Mutations in a nanobody against a Gemmatimonadota cohesin domain-containing protein

The target is a cohesin domain-containing protein from unclassified Gemmatimonadota, possibly a single domain of it.

Target sequence: MTMNAIRLTTLCLALMGCQDEPAPVTGPTPPPVQQGVAAYITVDNLNAAPGQSVRVRVEVQVGAQQNFKVGSYTGRLRFDPGKLEYKQENAINDGLRVANPLGAAHGEIRFAGASAMGFTTLVLYDGTFQVKAAGYAQGMQLTMEELSAALSLQNLQSQVRVNSQVFLSRTANH

Starting nanobody, numbered sequentially along the chain: QVQLVESGGGLVQVGGSLRLSCVVSGSISNIGIIGWYRQAPGKRREMVADILFNGSSDYAGSVKGRFTISRDNAKKTSYLQMNNVKPEDTGVYYCRLLLFDSYWGQGTQVTVSS

Folding the sequences together gives this model.
Amino acid sequence: MTMNAIRLTTLCLALMGCQDEPAPVTGPTPPPVQQGVAAYITVDNLNAAPGQSVRVRVEVQVGAQQNFKVGSYTGRLRFDPGKLEYKQENAINDGLRVANPLGAAHGEIRFAGASAMGFTTLVLYDGTFQVKAAGYAQGMQLTMEELSAALSLQNLQSQVRVNSQVFLSRTANH
Amino acid sequence: QVQLVESGGGLVQVGGSLRLSCVVSGSISNIGIIGWYRQAPGKRREMVADILFNGSSDYAGSVKGRFTISRDNAKKTSYLQMNNVKPEDTGVYYCRLLLFDSYWGQGTQVTVSS
């Protein structure tokens, strides 16, 4: 059971009408990163209907050959305001984080974070949006303005690669 | 545009106390993260503490329990209270504002003498 499917499946079993919302559909996952930092956007639903909510996250992978944690970052998430309406930032209990939604009506959220000993999570931003139209994922863009390592404070901006593809969110760990 | 000015540095005896201030000026809101960093001669700059606009804070292990970061959003000022200072606290202390760019102050010298 996935986090979204667990909640919906549980409610649906209680209400008898729940034959929808099966286990999360598979979708493209980011390829492994060898060096540097990959940054990308994920959504919990690539095909949500108008009126439904979608969770949009900014995630990173630190390359397998790297030996650091992210210590600070800034970035911006851009989207089509005709297709998505920003609703709220969701809390992530790891480090200090802030988002500036003042540009959301024009399709931009700016975000930042800092952690003295380094972030333990791979999610840099998590927000809830309401879908206004189909095709909302294809227009989303991520810019990482800064990213620095914890402890060493090494500026890693030149090593950050933003993947333009929007991926389906997973609770995959391992 | 955005300027950060540190003050309050100086000479302090081992075990003493000192309070640093960082004033943020320019046309920027009070949102963001203010951090304090330090650099001793010949060493890399290191993080000391940071604070979010709502008062949530984070500390490097070497200063936790001895230093306290705070901020006054109305005055656009962050404070670093340094207690029980040690010789290894000697260095130039910088403040930083982090939102979608980094802005740094010019630094204030702290010298711990025994």

All structures and binding outcomes here are computational estimates, and none has been measured.

The first mutant carries F100K in the binder's CDR3, where Phe100 rests against target Arg110. It ranks far worse than the starting design, which remains the parent sequence. The model cannot place this mutant on the target with confidence. A likely reason is that lysine removes an aromatic surface suited to arginine and brings two positive charges together.

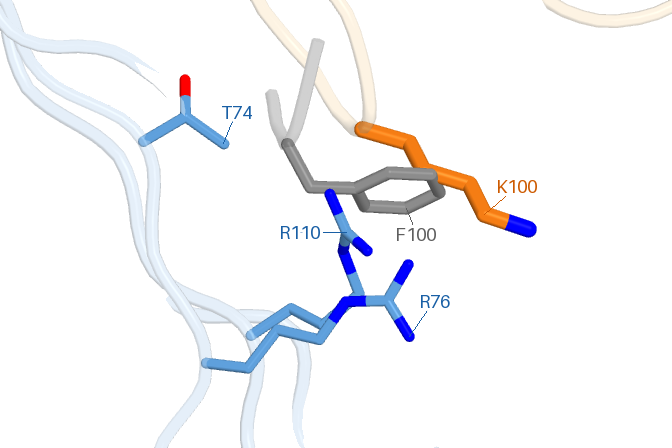
F100K beside target Thr74, Arg76 and Arg110, with the old side chain in gray, the new one in orange and target residues in blue. Only one of the repeated predictions is pictured each time, with dashes for its possible hydrogen bonds; some don't hold up in repeat predictions, and the text doesn't count them.

The next mutant combines I31K in CDR1 with S56N and D58E in CDR2. Binder Ile31 and Ser56 only graze target Asn100 and Leu96, respectively, while binder Asp58 lies against target Leu96 and hydrogen-bonds to the Ala116 backbone. The modelled interface improves, and all three mutations enter the parent sequence. Glu58 keeps the aspartate's contacts and also reaches target Gly95, Asn56 still grazes target Leu96, and Lys31 has no stable partner. Binder Leu52, Leu98 and Phe100 gain packing on target Leu96, Gly113 and Val98, respectively. A closer overall fit may explain the gain, but no single mutation can be credited.

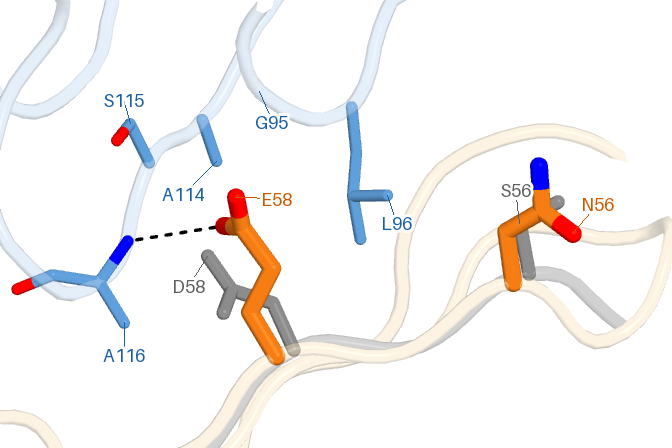
D58E and S56N with target Gly95, Leu96 and Ala114 to Ala116.

D101R reverses a charge in CDR3, where binder Asp101 forms a salt bridge with target Arg110 but also sits near target Glu145. This mutant comes out far ahead in the prediction and becomes the parent sequence. Arg101 only brushes target Thr74 and Glu146, but neighbouring binder Ser102 gains a backbone hydrogen bond to that glutamate. Relief of repulsion near the target's two acidic residues, together with the new bond, probably outweighs losing the salt bridge and some packing by binder Leu98 and Phe100.

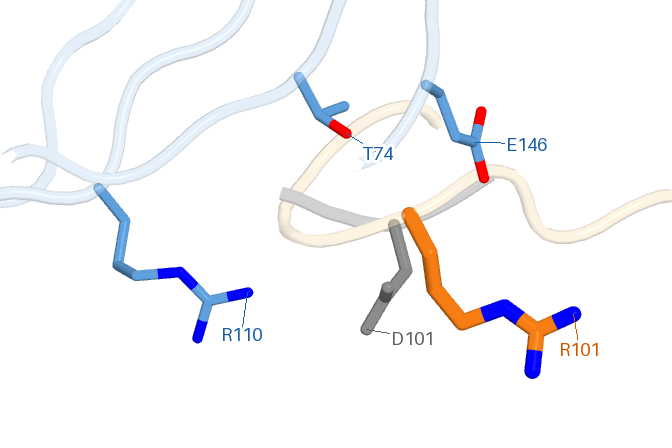
D101R with target Thr74, Arg110 and Glu146.

L98F replaces a CDR3 leucine that sits on target Thr74 and Ala112. By the model, the mutant is far less likely to bind, and leucine stays. Binder Phe98 contacts target Ser72, Thr74 and Ala114 but no longer Ala112, while binder Ile33 picks up target Arg97. The ring may be too bulky to settle against these strands as leucine does.

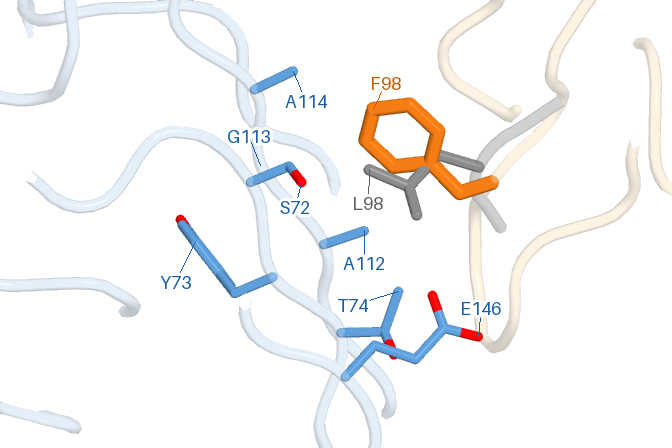
L98F with target Ser72 to Thr74, Ala112 to Ala114 and Glu146.

S102N alters the binder serine that hydrogen-bonds to target Glu146 through both backbone and side chain. The modelled interface deteriorates sharply, so the mutation is dropped. Asn102 still touches and hydrogen-bonds to the glutamate, but the backbone bond disappears. Binder Arg96 also loses its salt bridge to that residue, and binder Leu52 its packing on target Leu96. The longer side chain plausibly shifts CDR3 out of position.

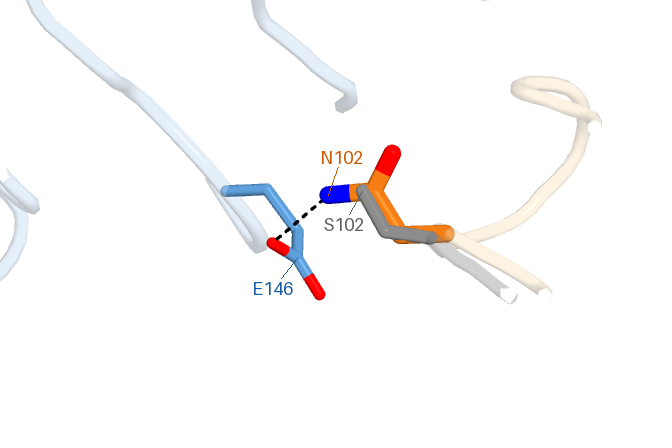
S102N with target Glu146.

Another mutant joins L52F and L98Y with S102N. In the parent sequence, Leu52 contacts target Leu96 and Arg97, Leu98 contacts target Thr74 and Ala112, and Ser102 bonds to target Glu146. The combination ranks far worse and is discarded. No reliable binding arrangement emerges, so the contacts offer no explanation, although the result agrees with those for S102N alone and for another ring at binder position 98.

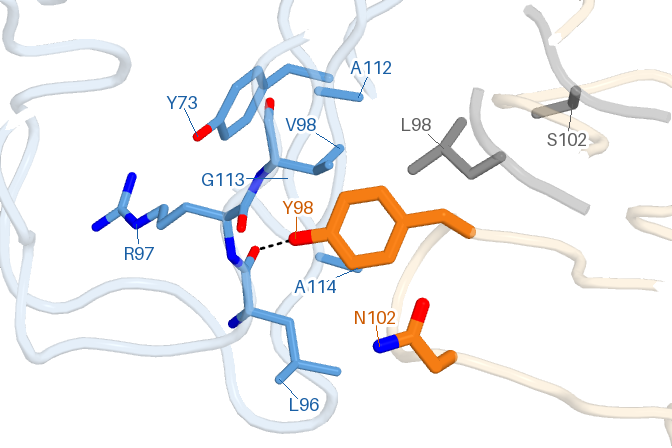
L98Y and S102N with target Tyr73, Leu96 to Val98 and Ala112 to Ala114.

N56R lengthens a CDR2 residue that has only glancing contact with target Leu96. The prediction comes out about level, and the parent sequence keeps Asn56. Arg56 lies against target Leu96 and hydrogen-bonds to the Gly95 backbone. At the rim of the site, such contacts may only just repay the cost of ordering a flexible side chain.

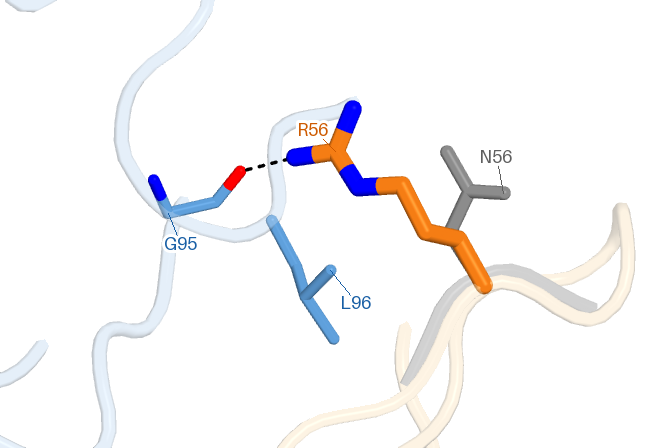
N56R with target Gly95 and Leu96.

L98V shortens the binder leucine that rests on target Thr74 and Ala112. The mutant falls far behind in the prediction and is not kept. The valine only skims target Tyr73, Thr74, Ala112 and Gly113. Binder Glu58 loses packing on target Ala116, and binder Arg96 its salt bridge to target Glu146. Taken with the aromatic variants, this suggests a narrow size preference, with valine too short and a ring too large.

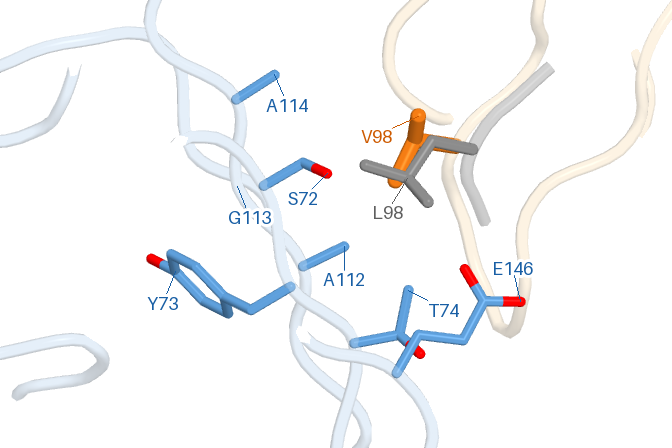
L98V with target Ser72 to Thr74, Ala112 to Ala114 and Glu146.

Y59I changes a CDR2 tyrosine that scarcely reaches target Ala116. The ranking hardly moves, and Tyr59 is retained. Ile59 makes no lasting contact, though adjacent binder Glu58 gains packing on target Ser115. The tyrosine ring seems to contribute little to the interface.

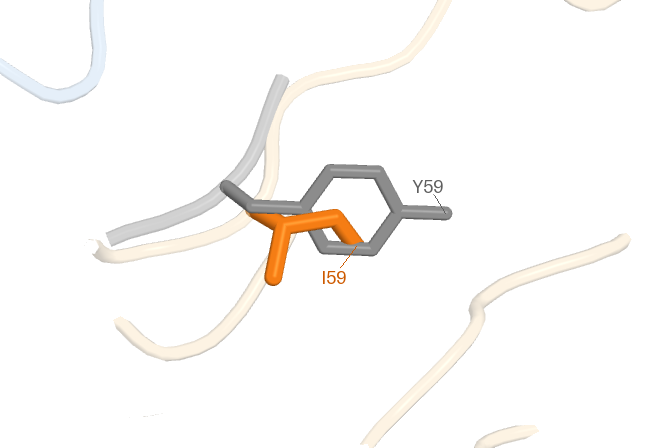
Y59I, with no target residue near enough to be drawn.

F53V trims a CDR2 phenylalanine that touches target Val98 in the starting design but has no steady partner in the parent sequence. The mutant ranks better, and Val53 is carried forward. The valine has no steady partner either. Elsewhere, binder Phe100 gains a backbone hydrogen bond to target Arg110, while binder Glu58 loses packing on target Ala116 and binder Arg96 its salt bridge to target Glu146. The benefit appears indirect, perhaps through how the loops settle. It also suggests that losing this salt bridge does not alone explain the S102N and L98V results.

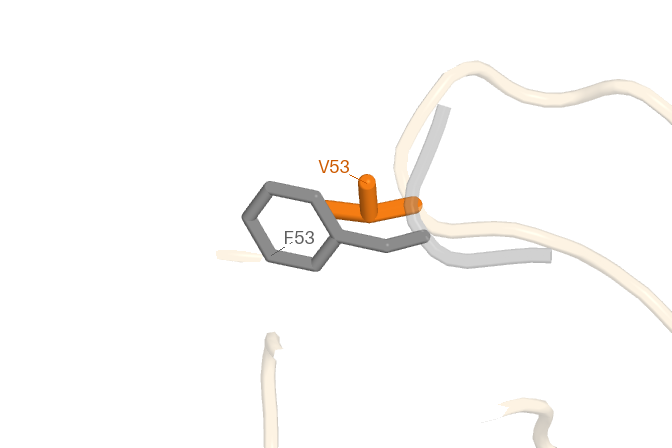
F53V, with no target residue near enough to be drawn.

Y59L returns to the binder tyrosine that lightly touches target Ala116. By the model, binding is about as likely as before, and the parent sequence stands. Leu59 keeps the faint contact, while binder Asp50 and Glu58 gain packing on target Leu96 and Ala116, respectively. As with isoleucine, the position looks too peripheral to matter much.

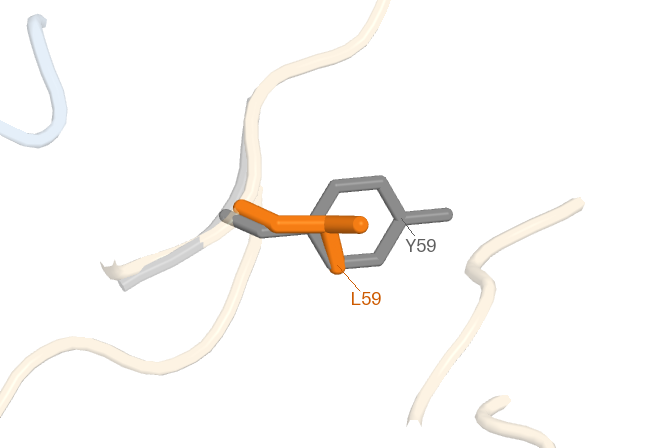
Y59L, with no target residue near enough to be drawn.

S102F puts a ring in place of the binder serine that bonds twice to target Glu146. The mutant comes out behind in the prediction, so serine remains. Phe102 keeps the backbone bond and spreads over target Ser72, Tyr73, Thr74, Glu146 and Ser148, and binder Leu98 and Arg101 add packing too. However, the side-chain hydrogen bond is gone, as is the backbone bond from binder Phe100 to target Arg110. Serine may suit this spot because it makes both bonds to the glutamate, whereas asparagine and phenylalanine each give one up.

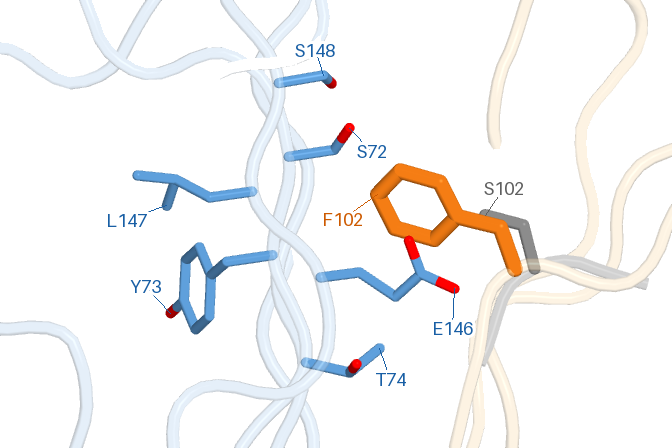
S102F with target Ser72 to Thr74 and Glu146 to Ser148.

E58D restores the starting residue where binder Glu58 contacts target Gly95 and Leu96 and bonds to the Ala116 backbone. It ranks about the same, and Glu58 stays. Asp58 preserves the hydrogen bond and lies against target Leu96 and Ala116. Either acid apparently serves, so the extra reach to target Gly95 probably matters little.

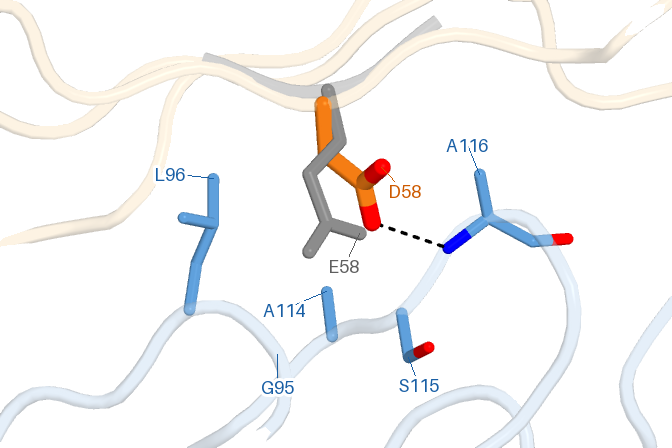
E58D with target Gly95, Leu96 and Ala114 to Ala116.

I34M, L52A and E58T arrive together. Binder Ile34 has no regular target contact, Leu52 leans on target Leu96, and Glu58 engages target Gly95, Leu96 and the Ala116 backbone. The modelled interface deteriorates greatly, and none of the mutations is kept. Met34 stays off the target, and Ala52 and Thr58 still meet target Leu96. The contact with target Gly95 and the bond to Ala116 vanish, along with the backbone bond from binder Phe100 to target Arg110. Lost hydrogen bonds and thinner hydrophobic cover could both contribute, but their effects cannot be separated.

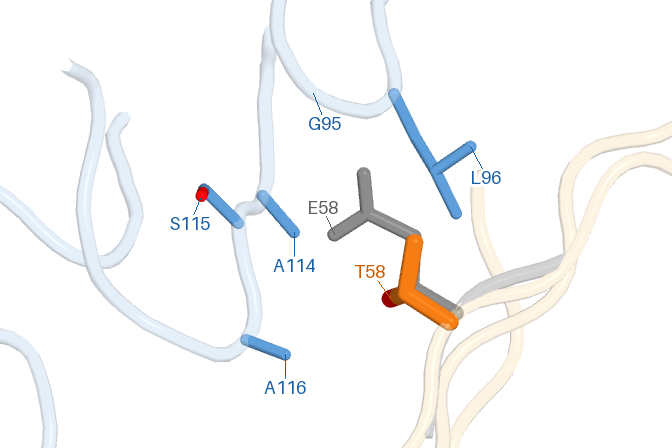
E58T with target Gly95, Leu96 and Ala114 to Ala116.

L52D, R96S and R101Y also form one mutant. Binder Leu52 covers target Leu96, binder Arg96 hydrogen-bonds to target Ser72, and binder Arg101 brushes target Thr74 and Glu146. The model rates this mutant far less likely to bind, leaving the parent sequence unchanged. It yields no dependable placement on the target. Putting an acid against a leucine and removing two positive charges near the target's glutamates are both plausible causes, though neither is isolated.

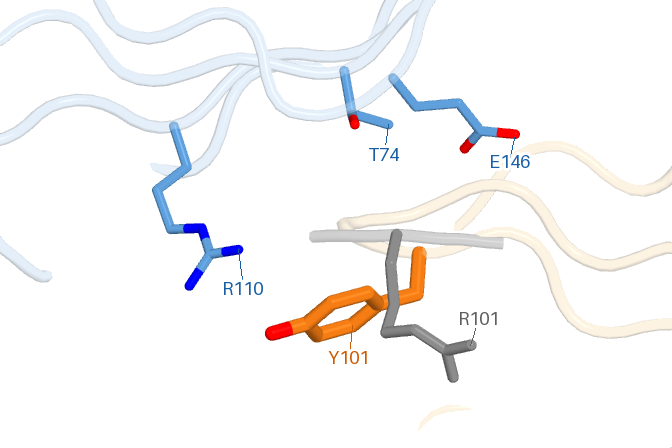
R101Y with target Thr74, Arg110 and Glu146.

I51Y enlarges a CDR2 residue in marginal contact with target Leu96. The mutant ranks far worse and is set aside. Tyr51 is just as marginal, binder Glu58 gains packing on target Ala116, and binder Phe100 loses its backbone bond to target Arg110. These small changes do not explain so large a drop. This position usually faces into the nanobody fold, so tyrosine may disturb the support for CDR2.

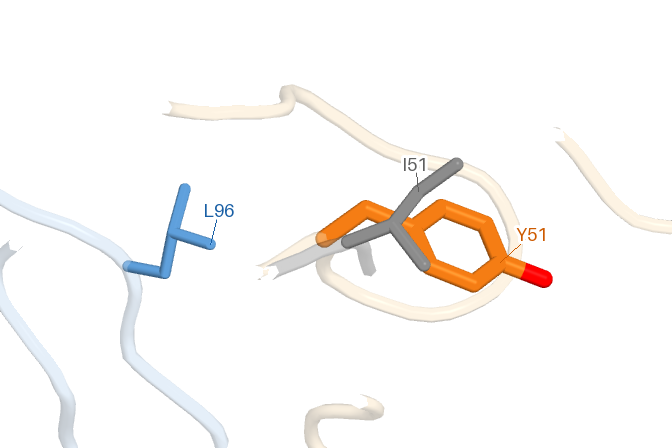
I51Y with target Leu96.

The best design carries I31K, F53V, S56N, D58E and D101R. It ranks far better than the start, and its interface is predicted with confidence.

Final sequence: QVQLVESGGGLVQVGGSLRLSCVVSGSISNKGIIGWYRQAPGKRREMVADILVNGNSEYAGSVKGRFTISRDNAKKTSYLQMNNVKPEDTGVYYCRLLLFRSYWGQGTQVTVSS

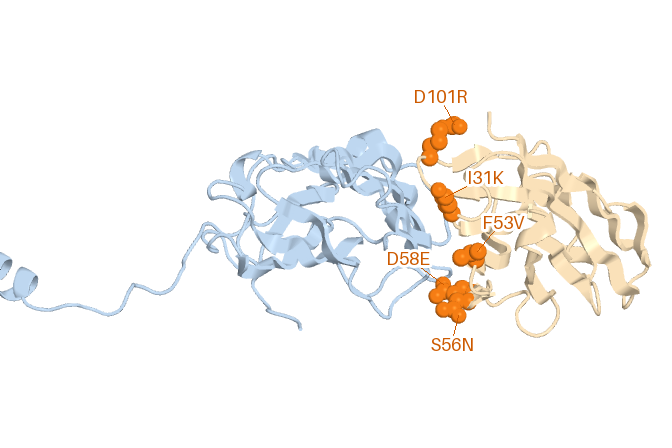
The final complex, with the target in pale blue, the binder in pale orange and side chains that differ from the start as orange spheres.

Against this target, the predictions favor a closely fitted CDR3. They prefer leucine at binder position 98 over target Thr74 and Ala112, phenylalanine at 100 against target Arg110, arginine rather than aspartate at 101 near target Glu145 and Glu146, and a small hydrogen-bonding serine at 102. Binder Arg96 adds a bond to target Ser72, though it is never changed alone.

In CDR2, the favored designs have Leu52, also never changed alone, against target Leu96, either acid at 58 bonding to the target's Ala116 backbone, and valine rather than phenylalanine at 53. Binder positions 56 and 59 tolerate the replacements tried. Further packing comes from untested binder residues: Ile33 on target Leu96, Val98, Gly113 and Ala114, Met47 on target Ala116, and Tyr37 and Arg45 on target Leu153. The predictions disfavor a smaller or aromatic residue at binder position 98, lysine at 100, larger side chains at 102 and tyrosine at 51, even where the mutation adds contacts.